The surface we're looking at lies on the co-chaperone protein HscB homolog from Aliivibrio salmonicida, where a largely polar loop runs into a methionine-rich helix. Beside them, another helical stretch presents a phenylalanine and a pair of lysines.

Here is the target: MNHFELFGLPNQFELDGGLLSAQFLELQKRFHPDNFATSSERDRLLSVQKAAQINDAYQTLKNPVTRAEYILSEQGHDIRGEQTTMQDPMFLMQQMELREDLEDLLSSSDPESALFDFSENVSAMRKTQLAELKQQLESELWQEAAQSVRKLKFIDKLNQEVEKLEDKLLG

And here is the nanobody we started from: QVQLQESGGGLVQPGGSLRLSCAASGFTFDNQVLSWVRQAPGEGREWVSSIFLPSGQPYYADSVKGRFTIARDNVKNTLYLLMDSLKSDDTAVYYCARITATEDGGIKFYWGQGTQVTVSS

Backbone model:
Amino acid sequence: MNHFELFGLPNQFELDGGLLSAQFLELQKRFHPDNFATSSERDRLLSVQKAAQINDAYQTLKNPVTRAEYILSEQGHDIRGEQTTMQDPMFLMQQMELREDLEDLLSSSDPESALFDFSENVSAMRKTQLAELKQQLESELWQEAAQSVRKLKFIDKLNQEVEKLEDKLLG
Amino acid sequence: QVQLQESGGGLVQPGGSLRLSCAASGFTFDNQVLSWVRQAPGEGREWVSSIFLPSGQPYYADSVKGRFTIARDNVKNTLYLLMDSLKSDDTAVYYCARITATEDGGIKFYWGQGTQVTVSS
């Protein structure tokens, strides 16, 4: 039983986040260990295992990047298991330049405004890359989708660095 | 320890040719992206060309497309940039770079010390 089947969802990238959350809450209530406190030791152990499975599946599916990674692994394209280099050198050079710009940003004349603009740019890049990923998965272009997931991991790491600088400016 | 050593730069007249070499060590010369990046005095870095080592797929900036060729020798662990039809705008320090991704989405860049190319009449 895969993660989509566990929540009664179609096996596809696009999903209803509200429905996922509702199914997660229902399963979480049904398999909560407190409901098995008077059950046999075997049934208590199975309930703990099921609760863990439900939590892991929810965390995987709620994030579109890990959701896509999961879909790819189910199709035999586990991008974690290979030392695969990004095949888009222009994207990698862009990412390097963005990280250098972010590092220099605190020395600009208006760091708060510059950081806001930078953050909006990163958000736009993420939106564009997610749209490409969705199309590639729907077209069963597994190799292209794997590269899109890798690109999204770079973009999300860059966004984490933005958040660190936001904290530094506000602290 | 990753090491990149560029060579083959020099002075050449417009329309001339040069071959740059980058000796690489400290990593497996497969499953990598290797790049040439150049920097003219007082300017930022400009990407020139990359190669995806597993397939040999080359990539070029528009400014050098049709004039430059990136190539590799996996036996010698050497990256090449063959430059033809050189123009004064090609004057720069040329760097060999290795770009790697970490599993969490980070990027590491390894640079050589560079080799000077001067195109002057």
């Amino acid at each position: 039983m895969n993660h989509f089947e566990l929540f009664g969802l179609p096996n596809q990238f696009e999903l209803d986040g509200g429905l996922l959350s509702a199914q997660f809450l229902e399963l979480q209530k049904r398999f909560h260990p407190d409901n098995f406190a008077t059950s046999s030791e075997r049934d208590r152990l199975l309930s703990v295992q099921k609760a863990a499975q439900i939590n892991d599946a929810y965390q995987t599916l709620k994030n579109p990047v890990t959701r896509a990674e999961y879909i790819l692994s189910e199709q035999g394209h586990d991008i974690r298991g290979e030392q695969t280099t990004m095949q888009d050198p222009m994207f990698l050079m862009q990412q390097m330049e963005l990280r250098e710009d972010l590092e220099d940003l605190l020395s600009s004349s208006d760091p708060e405004s510059a950081l806001f603009d930078f953050s909006e740019n990163v958000s736009a890049m993420r939106k564009t890359q997610l749209a490409e990923l969705k199309q590639q998965l729907e077209s069963e272009l597994w190799q292209e989708a794997a590269q899109s997931v890798r690109k999204l991991k770079f973009i999300d790491k860059l966004n984490q660095e933005v958040e660190k600088l936001e904290d530094k400016l506000l602290g | 320890q990753v090491q990149l050593q560029e060579s083959g730069g020099g002075l050449v007249q417009p329309g001339g040719s040069l071959r740059l070499s980058c000796a690489a060590s400290g990593f497996t010369f497969d499953n990598q992206v290797l790049s040439w990046v150049r920097q003219a005095p007082g300017e930022g870095r400009e990407w020139v060309s990359s190669i995806f080592l597993p397939s040999g797929q080359p990539y070029y900036a528009d400014s050098v497309k049709g004039r430059f060729t990136i190539a590799r020798d996996n036996v010698k662990n050497t990256l090449y940039l063959l430059m033809d039809s050189l123009k004064s705008d090609d004057t720069a320090v040329y760097y060999c770079a290795r770009i790697t991704a970490t599993e969490d989405g980070g990027i590491k860049f390894y640079w050589g010390q560079g080799t000077q190319v001067t195109v002057s009449s």

Residues are numbered sequentially along each chain, not by an antibody scheme. Every structure and outcome I'll describe was predicted by computer and judged at the interface, and none was measured. Each design was made from the best one so far, which I'll call the parent sequence.

The first design changed N to L at position 31, in CDR1, and G to S at position 106, in CDR3. The predicted complex was about as tight as with the parent sequence. Neither nanobody settled into a reliable position on the target, so there were no contacts to interpret, and both mutations were dropped.

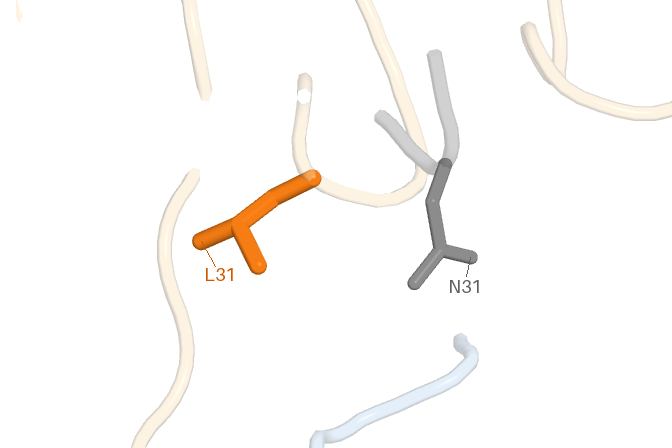
N to L at position 31, old side chain gray and new orange, with the old binder laid onto the new pose and no target residue, elsewhere blue, near enough to draw. These views use one predicted model apiece and draw its polar contacts as dashes; the text counts only contacts that most of the models share.

Next came N to Y at position 31, with F to R at position 52 in CDR2. According to the prediction, this variant bound worse than the parent sequence. It added a ring in one loop and traded a ring for a positive charge in another, but without a trustworthy pose I can't say which mattered. Neither was kept.

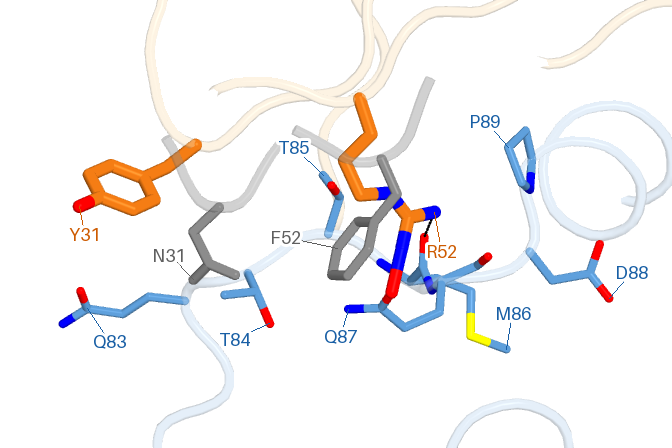
F to R at position 52 and N to Y at position 31, with target residues Q83 through P89.

When F to A at position 109 was applied, in CDR3, binding was expected to strengthen. The nanobody now had a well-defined pose, with its A109 against the target's M96. Perhaps the phenyl ring had been too bulky to let CDR3 settle on the helix, where a methyl group fitted. This became the parent sequence.

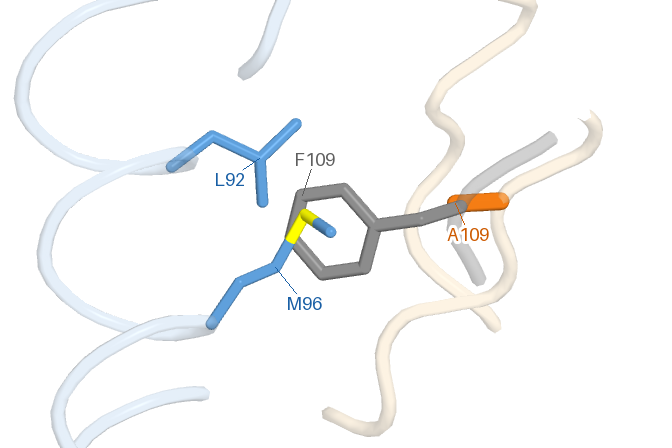
F to A at position 109, with target residues L92 and M96.

Further along in the run, CDR3 received G to E at position 106 and I to E at position 107. The pair greatly hindered predicted binding. The binder's G106 had only grazed the target's F154 and K157, but I107 had nestled among target residues L92, Q95, M96, R99 and F154. Afterwards, no reliable pose remained. Burying a carboxylate in that largely greasy patch was the likely cost, though the mutations weren't separated. Both were discarded.

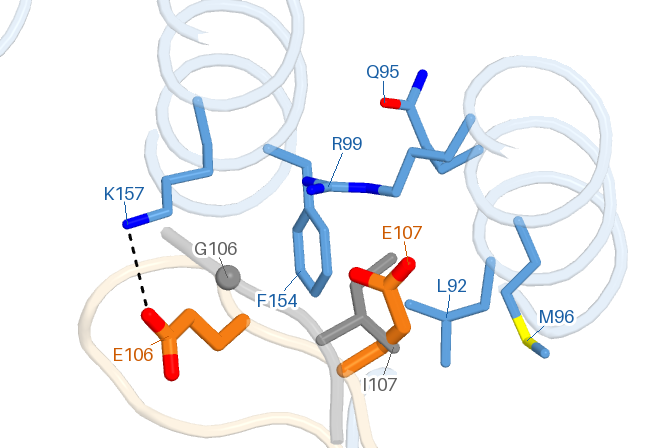
G to E at position 106 and I to E at position 107, with target residues L92, Q95, M96, R99, F154 and K157.

With N to I at position 31 and I to L at position 107, the modelled complex was tighter than with the parent sequence. Binder position 31 had no lasting contact before or after, and leucine at 107 met the same target residues as isoleucine had. But the pose shifted: the binder's F52 reached the target's P89 and L92, its D104 formed a salt bridge with target K157, and its W111 left target M96. I can't credit either mutation alone, and both went forward.

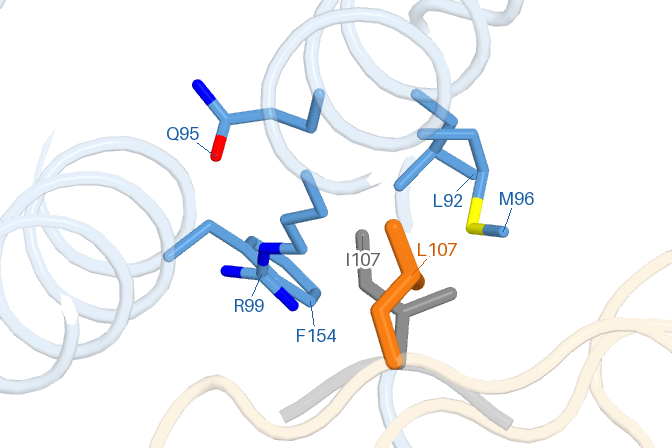
I to L at position 107, with target residues L92, Q95, M96, R99 and F154.

The design with E to P at position 103, in CDR3, was predicted to bind better than the parent sequence. The glutamate had hydrogen-bonded to the backbone of the target's G81, whereas proline rested on target E82 and Q83. The binder also gained a hydrogen bond from Y59 to target Q87 and packing from A101 onto target T85 and L92, while its F52 left target M86. Removing a negative charge near the target's E82 may have helped, as may stiffening the loop. The proline stayed.

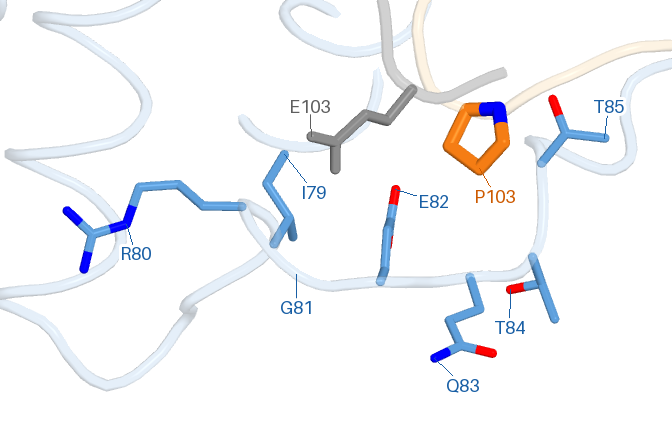
E to P at position 103, with target residues I79 through T85.

With G to D at position 106, binding was expected to stay about the same. The new aspartate formed a salt bridge with the target's K157, but the binder's D104 lost its own bridge to that lysine. One acid apparently just replaced another, and the parent sequence stood.

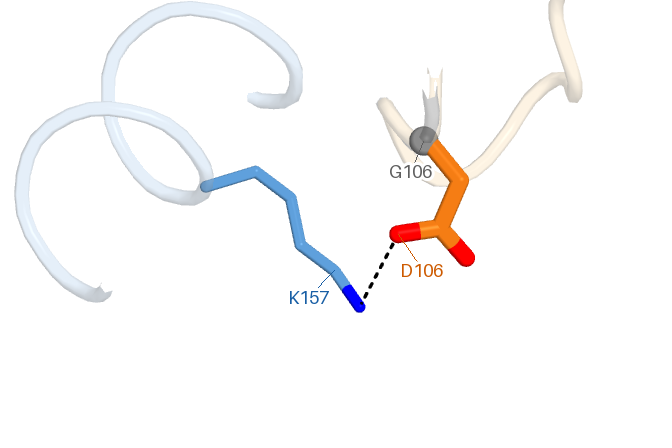
G to D at position 106, with target residue K157.

Then came a reversal, I to N at position 31, which was computed to be about neutral for binding. By now the isoleucine lay against the target's T84 and T85, and asparagine hydrogen-bonded to T85 instead. Threonine offers both a methyl and a hydroxyl, which may be why either partner served. The parent sequence kept its isoleucine.

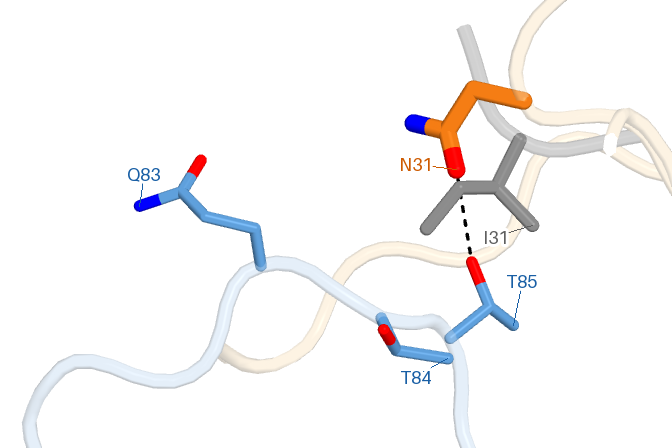
I to N at position 31, with target residues Q83, T84 and T85.

For P to A at position 103, the predicted complex was about as tight as with the parent sequence. Alanine still touched the target's E82, though no longer Q83. That suggested the earlier gain owed more to losing glutamate than to proline's rigidity. Proline remained in place.

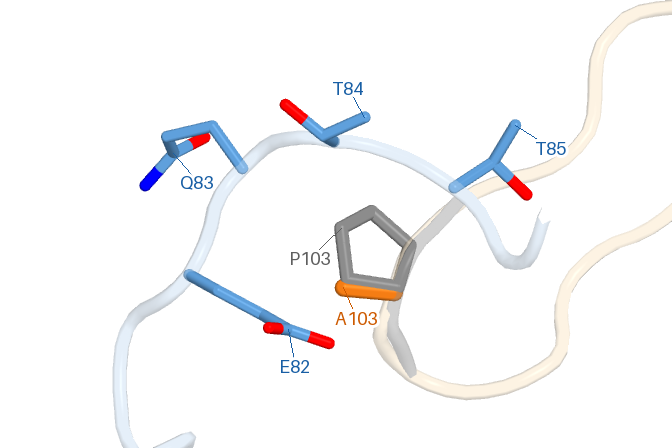
P to A at position 103, with target residues E82 through T85.

Another design paired P to I at position 58, in CDR2, with L to I at position 107. According to the prediction, it bound much like the parent sequence. Neither residue at 58 held a steady contact, while isoleucine at 107 stayed on the target's Q95, M96 and R99, gaining L92 and losing F154. The patch seemed to accept either isomer, leaving the earlier gain from positions 31 and 107 without a clear cause. Neither mutation was retained.

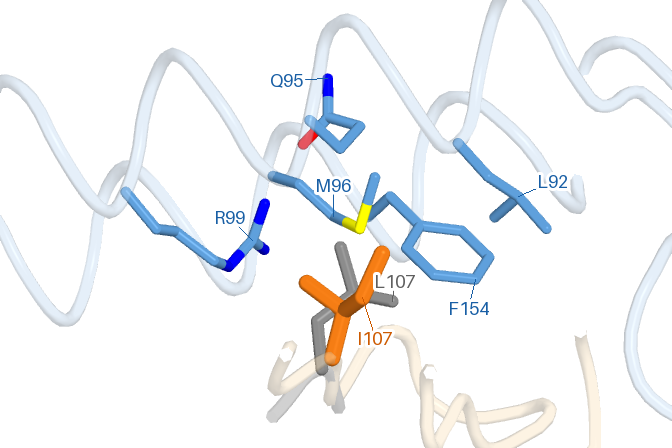
L to I at position 107, with target residues L92, Q95, M96, R99 and F154.

When P to S at position 54, in CDR2, was applied with G to D at position 106, binding was expected to strengthen. The proline had made no lasting contact, but serine touched the target's T84 and hydrogen-bonded to Q87, which also bonded to the binder's S55. The binder's D106 again took over target K157 from D104. Since that aspartate alone had been neutral in the same parent sequence, the gain probably came from serine, by itself or together with it. Both were carried forward.

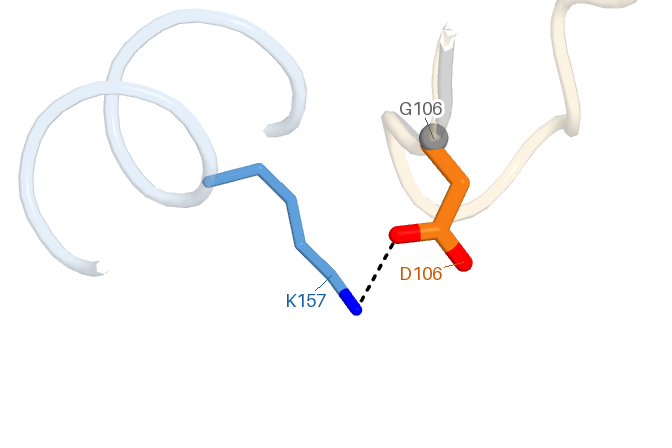
G to D at position 106, with target residue K157.

In CDR1, F to S at position 29 made little difference to predicted binding. Neither side chain engaged the target steadily. Elsewhere, the binder's Q32 gained a hydrogen bond to the backbone of target T85, while some packing was lost. The mutation was set aside.

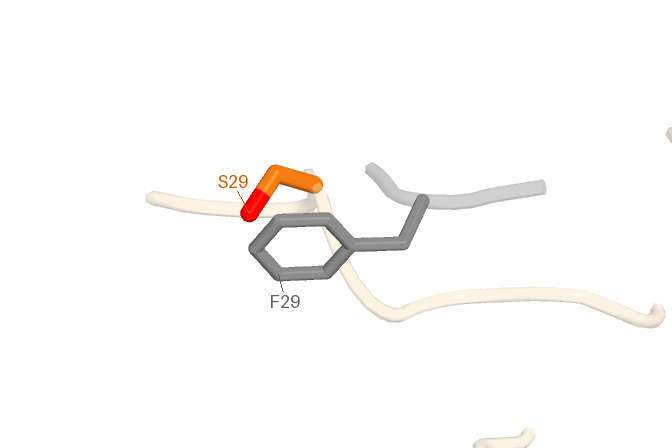
F to S at position 29, with no target residue near enough to draw.

With F to Y at position 52 and L to I at position 107, the modelled complex was about as tight as with the parent sequence. Tyrosine kept the ring on the target's T85, Q87 and P89 and hydrogen-bonded to the backbone of M86 and D88, while isoleucine held most of leucine's contacts. However, the binder's S55 lost its bond to target Q87, and its I99 left target M96. Gains and losses may have cancelled, and the parent sequence stood.

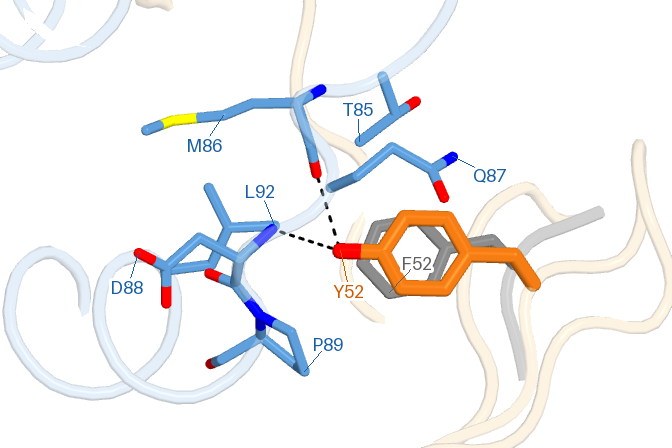
F to Y at position 52, with target residues T85 through P89 and L92.

In CDR3, D to E at position 104 came with G to Q at position 105. This variant was predicted to bind worse than the parent sequence. Either acid at 104 only brushed the target. Glutamine kept glycine's backbone hydrogen bond to target R99 and added packing on K153, F154 and K157, yet the binder's F52, S54 and S55 lost contacts with target L92, T84 and Q87, respectively. Extra bulk in CDR3 may have nudged CDR2 out of place, though neither mutation was tested alone. Both were dropped.

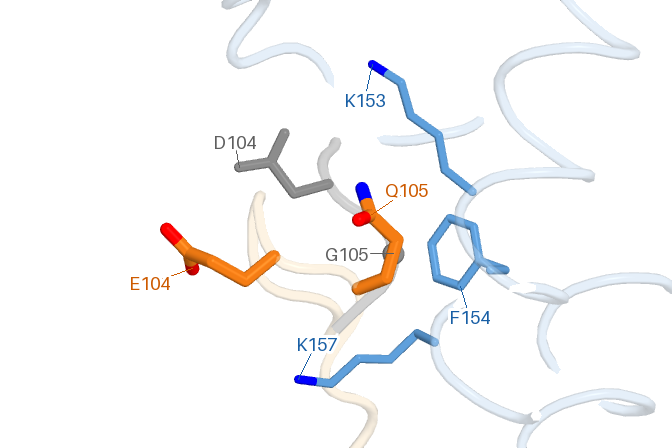
D to E at position 104 and G to Q at position 105, with target residues K153, F154 and K157.

When S to D at position 55 was applied, in CDR2, binding was expected to strengthen slightly. Aspartate hydrogen-bonded to the target's Q87, as serine had, while the binder's A101 and D106 lost some contacts. A carboxylate may accept that bond more strongly, but the contacts didn't clearly explain the gain. The mutation was kept.

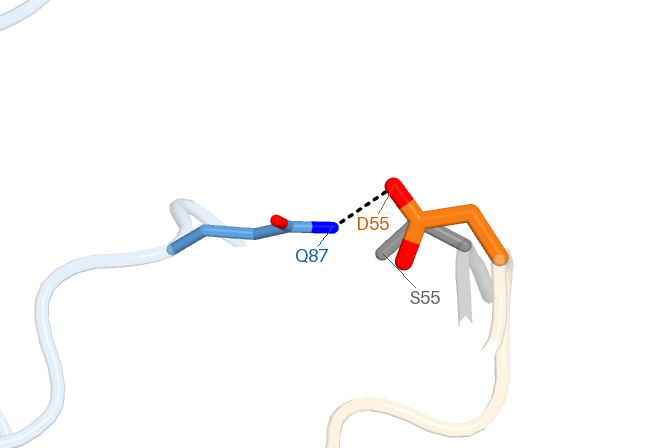
S to D at position 55, with target residue Q87.

That design was the best overall, predicted to bind far better than the start. Its new residues were I31, S54, D55, P103, D106, L107 and A109.

Here is its sequence: QVQLQESGGGLVQPGGSLRLSCAASGFTFDIQVLSWVRQAPGEGREWVSSIFLSDGQPYYADSVKGRFTIARDNVKNTLYLLMDSLKSDDTAVYYCARITATPDGDLKAYWGQGTQVTVSS

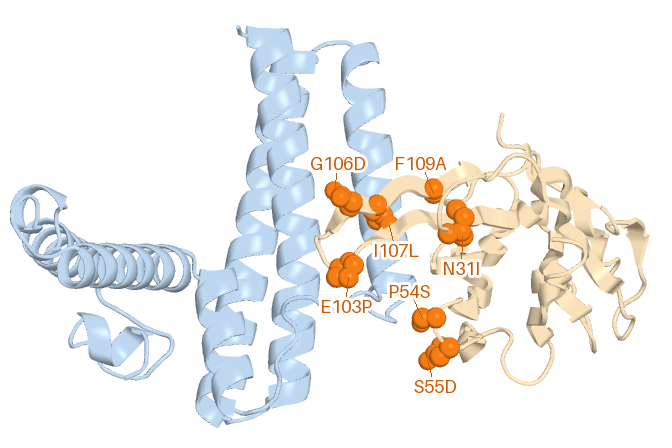
The whole final complex, target pale blue and binder pale orange, with side chains that differ from the start as orange spheres.

So what did this target want? Against the helical patch around its M96, the predictions favored a nonpolar CDR3: leucine or isoleucine at 107 and a small alanine at 109, alongside I99. Nearby, they favored keeping the binder's G105, whose backbone bonded to target R99, and an aspartate at 104 or 106 to pair with target K157.

Along the target's loop, they favored an aromatic ring at binder position 52, proline or alanine at 103, and hydrogen-bonding partners for target Q87, namely S54, D55 and Y59. The binder's framework, never mutated here, completed the interface, with V37 on target M93, W47 on target P89 and M90, and R45 and W111 meeting target E100.

The predictions disfavored phenylalanine at binder position 109 and glutamate at 103. They also went against tyrosine at 31 with arginine at 52, longer side chains at 104 and 105 together, and above all glutamates at 106 and 107 together, which put charge where a hydrophobic side chain had sat.